# Designing a minibinder against a Hyphomicrobiales antitoxin

Our target is the antitoxin of a toxin-antitoxin stability system from Hyphomicrobiales.

Target sequence: MPQIIEKTVYAFNELSDRAKERARDWWRGCEASDFDPDCVLEDAQRVADLLGITLAQKPVKLMGGGTRYEPTIYYSGFSSQGDGACYEGSYRYQKGATKAIRGYAPEDKELHRIADELQRIQKGYFYGLTARMKHDGHYDHAYSMSVDVDHDRNPYCVDANLERELAEPLRDFANWIYRQLEREYEYRMSAENVDESIEINGYQFDENGQIH

We start from a helical minibinder of 69 residues: MDEERRLRERYFREFTSAFKRVLKRVKNRRTLRAAYRAKRIMDNARRRGQPPETMERALEQVRAIEARV

Here is the predicted structure of the unmutated complex.
């Protein structure tokens, strides 16, 4: 014969301070396991489009048998050992990029600098510089990304110094992507986000802060 | 149980439609981040079997964003 056992459950705000910290640790474990880069990657795709970077797309099968495409961005994090991001795609001059970036992300000074640098370099070469970016290495890092530079009207103007000069802002974009992923992770682990997330989702706990 | 499952499915479908419309119209990073915050609430509620009310709150958030884009 089954028995009914009564058990007191608590909302997050009903927990003692020690029990709240246990609930936070539980949620942080969920966030570490469930980290979802989609917002950051969507932001990166919009920024790439504005900069004149066409990210390579890779097919991903859907449960219903269809296919969707995702940008080819690789990353590993979030420790200090060889962590980073890289991407694959192509670059060409995008007219109006410096203004468009400032409209989209008015507070992101690193993006403004990247857009300005790309424009400065392009201006010196009649806006004809192009590049291809490929993941080429063991780590997911900006310097595991090869950058092959060309010019659409005068290939003879491209030398090793120009190739290094244009590659830097393109690699800076990979570093920028990594920083956005790192900041998103840090935000998700923050006490502010953790408490709000637990409260909004309405989880219930025992008196010690263990999930019910 | 069947009514609760039906509500959850309806809220998820309505959220997904509204979210896609927001993404097509969004023109700035702040609005993009707000939409994805609502998506996180919806996805967590769905994955972890939260009550339909949590899904309704996420839907209300994305609809408020949709009205502004």
């Amino acid at each position: 014969m089954p028995q009914i056992i009564e058990k007191t459950v608590y909302a997050f705000n009903e927990l003692s301070d020690r029990a709240k910290e246990r609930a936070r640790d539980w949620w942080r474990g969920c966030e570490a396991s469930d980290f979802d880069p989609d917002c950051v990657l969507e932001d990166a795709q919009r920024v790439a489009d504005l900069l004149g970077i066409t990210l390579a797309q890779k097919p991903v099968k859907l449960m219903g048998g269809g296919t969707r495409y995702e940008p080819t961005i690789y990353y590993s994090g979030f420790s200090s050992q060889g962590d980073g991001a890289c991407y694959e795609g192509s670059y060409r001059y995008q007219k109006g990029a410096t203004k468009a970036i400032r409209g989209y992300a008015p507070e992101d000074k690193e993006l403004h600098r990247i857009a300005d640098e790309l424009q400065r370099i392009q201006k010196g070469y009649f806006y004809g510089l192009t590049a291809r970016m490929k993941h080429d290495g063991h780590y997911d890092h900006a310097y595991s990304m090869s950058v092959d530079v060309d010019h659409d009207r005068n290939p003879y103007c491209v030398d090793a110094n120009l190739e290094r000069e244009l590659a830097e802002p393109l690699r800076d974009f990979a570093n920028w992507i990594y920083r956005q992923l790192e900041r998103e992770y840090e935000y998700r682990m923050s006490a502010e986000n953790v408490d709000e997330s637990i409260e909004i989702n309405g989880y219930q706990f025992d008196e010690n802060g263990q999930i019910h | 149980m069947d009514e609760e499952r039906r509500l959850r499915e309806r809220y998820f479908r309505e959220f997904t439609s509204a979210f896609k419309r927001v993404l097509k119209r969004v023109k700035n990073r702040r609005t993009l981040r707000a939409a994805y915050r609502a998506k996180r609430i919806m996805d967590n509620a769905r994955r972890r079997g939260q009550p339909p009310e949590t899904m309704e709150r996420a839907l209300e958030q994305v609809r408020a964003i949709e009205a502004r884009v």

The site on the target is mostly helical. It includes an acidic stretch from Asp34 to Asp43, nearby Arg46, and the aromatic residues Trp27, Tyr104, Tyr187 and Tyr203. Every structure and binding effect we discuss is computed, not measured. Each trial makes replacements in the binder and is compared with the parent sequence, the best design up to that point.

## 1. A45K and R48M

With A45K and R48M, predicted affinity falls sharply. In the parent, Ala45 of helix 2 only grazes target Asn201, while Arg48 lies against target Cys30 and Tyr203 and forms a salt bridge with Asp34. Methionine cannot make that bridge, and lysine may crowd the surface, but the variant has no reliable placement, so we cannot separate these explanations.

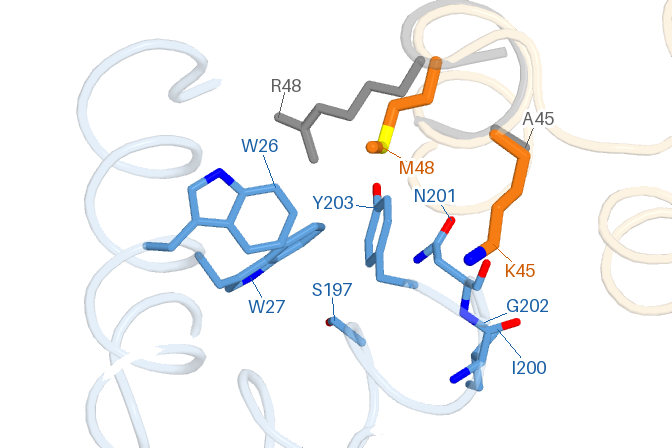
A45K and R48M, overlaid on the parent's pose near target Trp27, Asn201 and Tyr203, with old side chains gray, new ones orange and target residues blue. These views use one predicted model apiece and draw its polar contacts as dashes; only those that persist from model to model count as bonds in the text.

## 2. V26R and I41M

V26R with I41M is expected to give a much weaker binder. The parent's loop residue Val26 hydrogen-bonds through its backbone to target Arg46, and Ile41 in helix 2 rests on target Ile200. The variant finds no convincing pose. A new positive charge near Arg46 could be responsible, as could a poorer hydrophobic fit at Ile200.

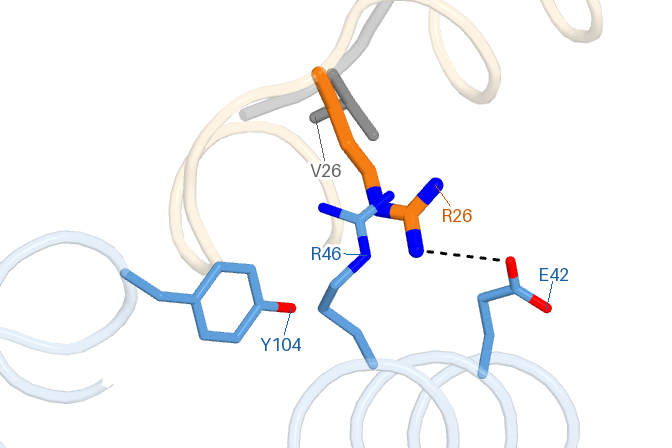
V26R with target Glu42, Arg46 and Tyr104.

## 3. L23Y

L23Y leaves predicted affinity about the same. Leu23, in helix 1, makes a backbone hydrogen bond to target Arg46. Tyrosine keeps it and adds packing and a hydrogen bond with target Glu42. Extra contacts, then, need not bring a benefit, and we keep leucine.

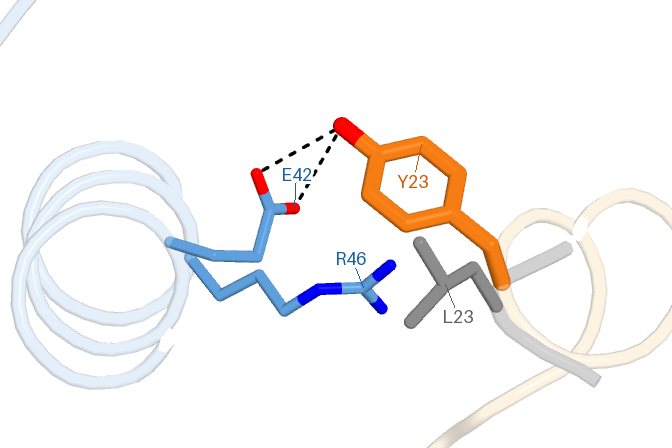
L23Y beside target Glu42 and Arg46.

## 4. R29H and N44L

Together, R29H and N44L are predicted to destabilize the complex severely. Both sit in helix 2. Arg29 forms salt bridges with target Asp43 and Asp108 and a backbone hydrogen bond with Tyr104, while Asn44 leans on target Trp27. The variant cannot be placed with confidence, leaving it unclear which replacement does the damage.

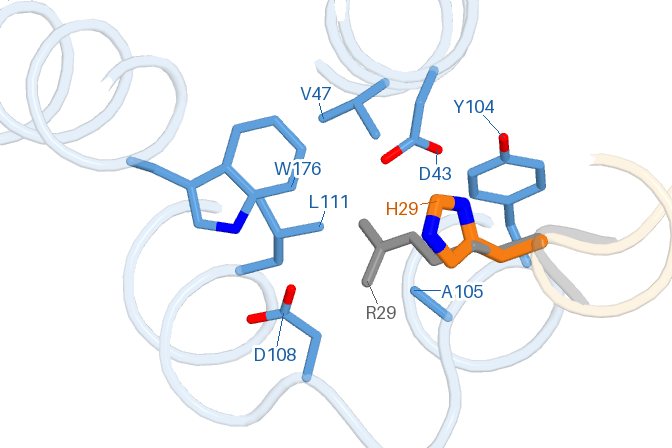
R29H, overlaid on the parent's pose, with target Asp43, Tyr104 and Asp108.

## 5. D43N

D43N is predicted to strengthen binding. The binder's Asp43, in helix 2, sits close to a like charge, target Asp36. Asparagine is similar in size but neutral, and makes no persistent contact with the target. Relief of repulsion is the likely reason for the gain, which comes even though binder Arg37 loses its packing on target Tyr187. This variant becomes the parent sequence.

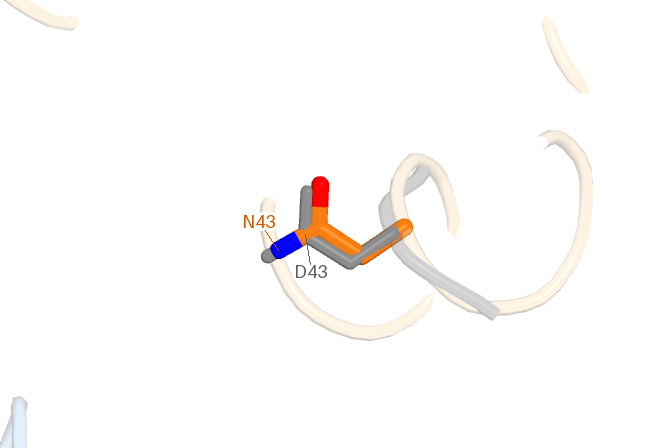
D43N, with no target residue near enough to be drawn.

## 6. R57H

Predicted affinity hardly moves with R57H. Arg57, in helix 3, hydrogen-bonds to the backbone of target Ile200, whereas the shorter histidine makes no lasting contact. Binder Asn28 also leaves target Tyr104. Those contacts appear dispensable, but with nothing gained, arginine stays.

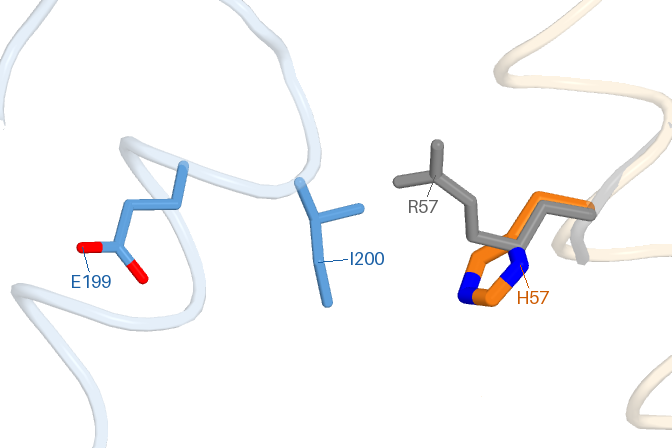
R57H near target Glu199 and Ile200.

## 7. K27L

K27L is expected to reduce affinity drastically. Lys27, in the loop before helix 2, merely brushes target Gly103 and Tyr104, yet the leucine variant has no dependable pose. The contacts do not explain so large an effect.

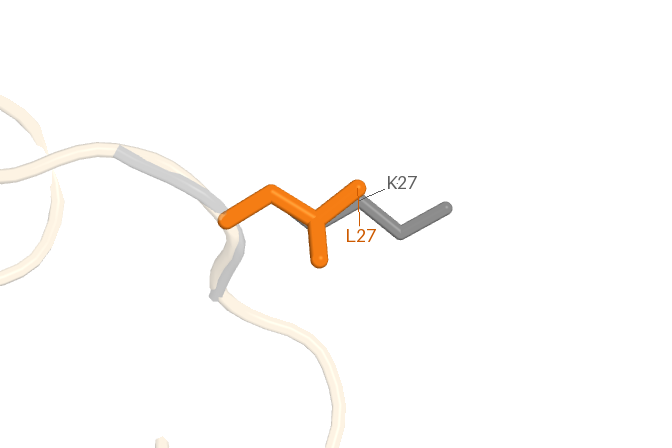
K27L, overlaid on the parent's pose, with no target residue near enough to be drawn.

## 8. N44H and R48H

With N44H and R48H, predicted affinity rises. In the current parent, Asn44 touches target Trp27, and Arg48 packs against and hydrogen-bonds to target Tyr203. Now His44 lies against both aromatic rings and hydrogen-bonds to Tyr203, while His48 hydrogen-bonds to target Asp34. Histidine's flat, polar ring plausibly suits this mixed aromatic and acidic patch.

Elsewhere in the binder, Lys39 gains a salt bridge to target Asp38, Arg47 packs on Asp34, and Gln50 hydrogen-bonds to Tyr203, though Asn28 leaves Tyr104. The credit belongs to the pair, and both replacements enter the parent sequence.

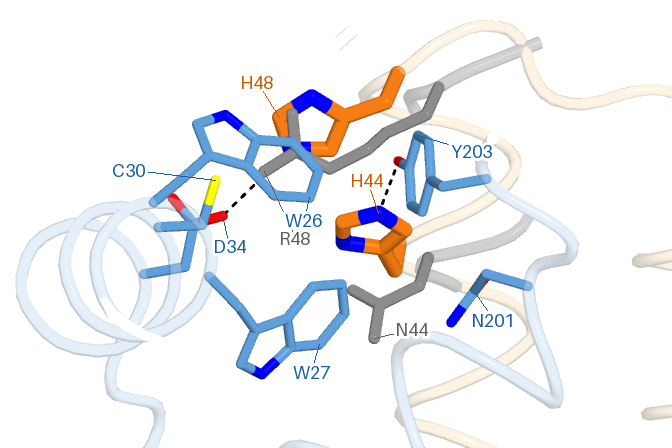
N44H and R48H among target Trp27, Cys30, Asp34 and Tyr203.

## 9. R29N

R29N is predicted to leave binding essentially unchanged. Asparagine gives up the salt bridges to target Asp43 and Asp108, but keeps the backbone hydrogen bond to Tyr104 and packs on Tyr104 and Ala105. Meanwhile, binder Arg33 picks up a salt bridge with target Asp43, and Asn28 returns to Tyr104, which may compensate. We retain Arg29.

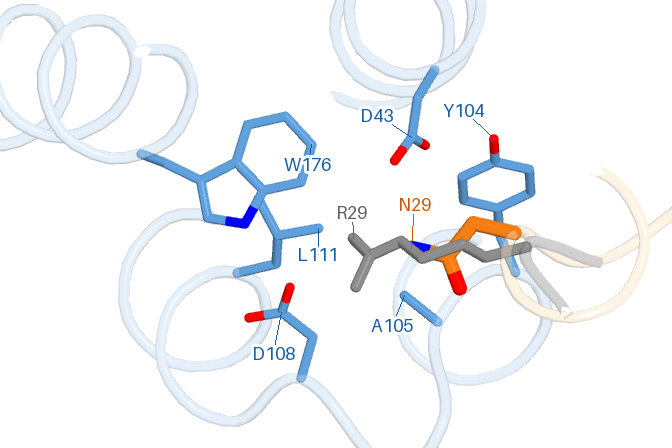
R29N with target Asp43, Tyr104, Ala105 and Asp108.

## 10. Y36H

Y36H is predicted to weaken binding. Tyr36, in the middle of helix 2, lies across target Asp38, Cys39 and Glu42. Histidine still touches Asp38 and Cys39 but loses Glu42, suggesting that the smaller ring covers too little of this helix.

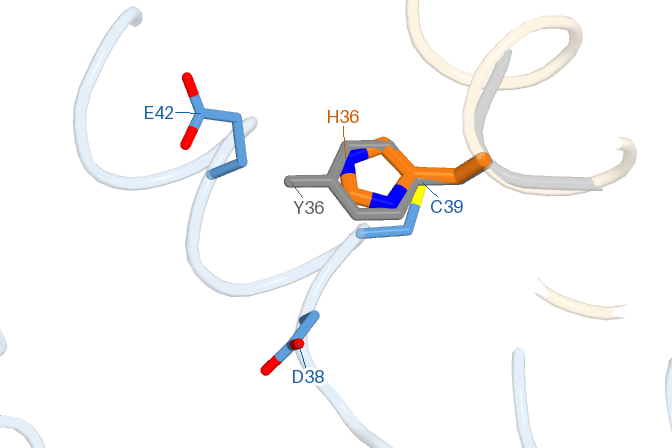
Y36H against target Asp38, Cys39 and Glu42.

## 11. Y36S

The Y36S variant is expected to be a far weaker binder. Of tyrosine's partners, serine retains only target Cys39. Binder Leu32 also loses its packing on target Arg46, and Gln50 its hydrogen bond to Tyr203, although Leu23 now touches Glu42. From tyrosine to histidine to serine, predicted affinity drops as the side chain shrinks, so surface coverage probably matters here.

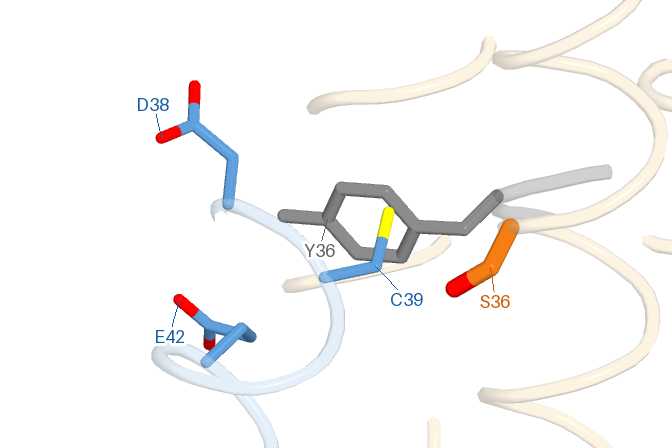
Y36S against target Asp38, Cys39 and Glu42.

## 12. L23E

L23E is expected to reduce affinity. The backbone hydrogen bond to target Arg46 survives, but unlike leucine, glutamate brings a negative charge close to target Glu42. Repulsion is the natural inference, since neutral tyrosine was tolerated here.

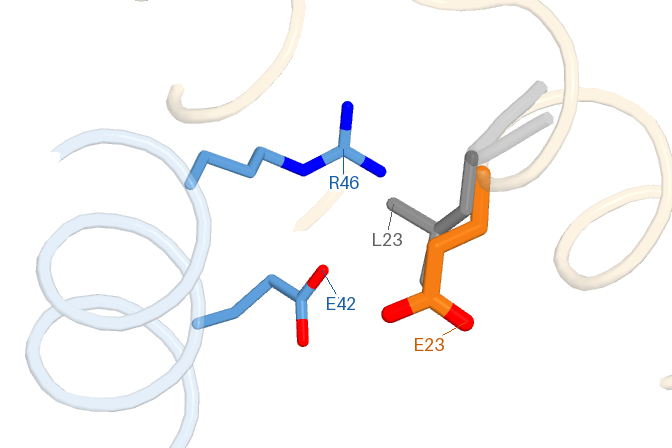
L23E beside target Glu42 and Arg46.

## 13. L23F

For L23F, predicted affinity holds steady. Phenylalanine preserves the backbone bond to target Arg46 and adds packing on Glu42. Binder Asn28 regains target Tyr104, while Lys39 loses its bridge to Asp38. The uncharged residues tried here seem interchangeable, and leucine remains.

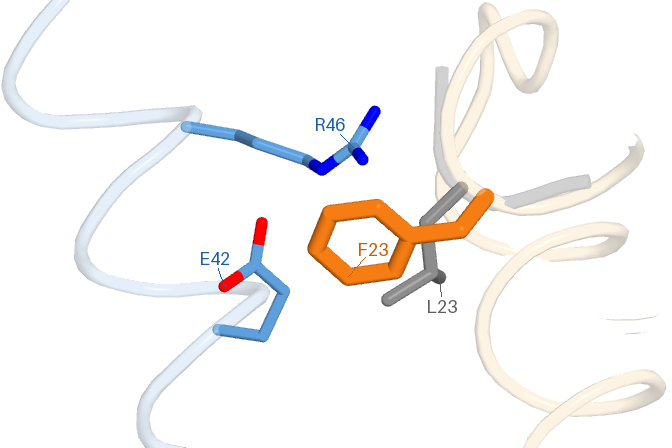
L23F beside target Glu42 and Arg46.

## 14. H44A

H44A makes little difference to predicted affinity. Alanine still touches target Trp27 but loses histidine's contacts with Tyr203. Binder His48 trades its hydrogen bond to Asp34 for packing on Tyr203, and Asn28 touches Tyr104; Gln50 loses its bond to Tyr203, and Arg40 its packing on target Arg188. The ring at position 44 therefore seems unnecessary while His48 is present. We keep the parent sequence.

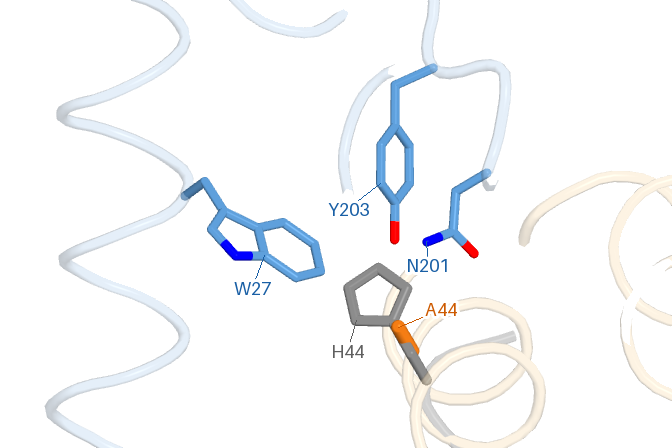
H44A near target Trp27, Asn201 and Tyr203.

## 15. R33Y

R33Y is predicted to stabilize the complex. Arg33, in helix 2, only skims target Cys39, Asp43 and Gln180. Tyrosine settles against Cys39 and Asp43 and hydrogen-bonds to the latter. Binder Arg29 also gains packing on target Ala105, and Arg37 recovers Tyr187. A rigid ring with a hydroxyl probably fits this spot better than a flexible charged chain. We carry this replacement forward.

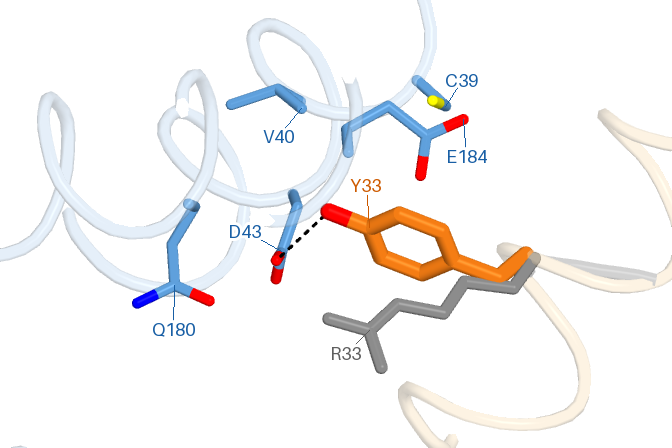
R33Y with target Cys39, Val40, Asp43, Gln180 and Glu184.

## What this target wants

The best design combines R33Y, D43N, N44H and R48H. It has a confidently modelled interface and is expected to be a much stronger binder than the starting design.

Final sequence: MDEERRLRERYFREFTSAFKRVLKRVKNRRTLYAAYRAKRIMNHARRHGQPPETMERALEQVRAIEARV

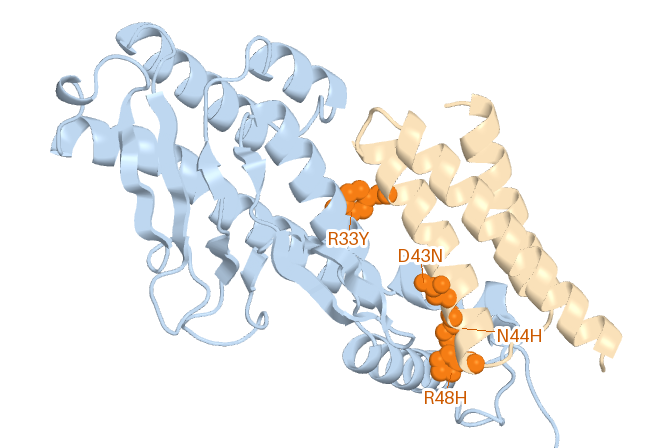
The final complex, with the target pale blue, the binder pale orange and the side chains that differ from the start as orange spheres.

Helix 2 carries most of the interface. The predictions favor tyrosines at binder positions 33 and 36, covering the target helix from Asp38 to Asp43, and neutral asparagine at 43. They favor the histidine pair at 44 and 48, near target Trp27 and Tyr203, although alanine serves about as well at 44 and His48 shows no steady contact in the final model.

Around this core, binder Arg29, Lys39 and Arg47 pair with target aspartates, Ile41 rests on target Ile200, and the backbones of Leu23 and Val26 hold target Arg46. The arginines at 29 and 57 appear less essential than their contacts suggest.

The predictions disfavor acidic side chains at binder positions 23 and 43, both near target carboxylates, as well as smaller residues at 36 and leucine at 27. They also argue against the pairs A45K with R48M, V26R with I41M, and R29H with N44L, without telling us which member of each is responsible.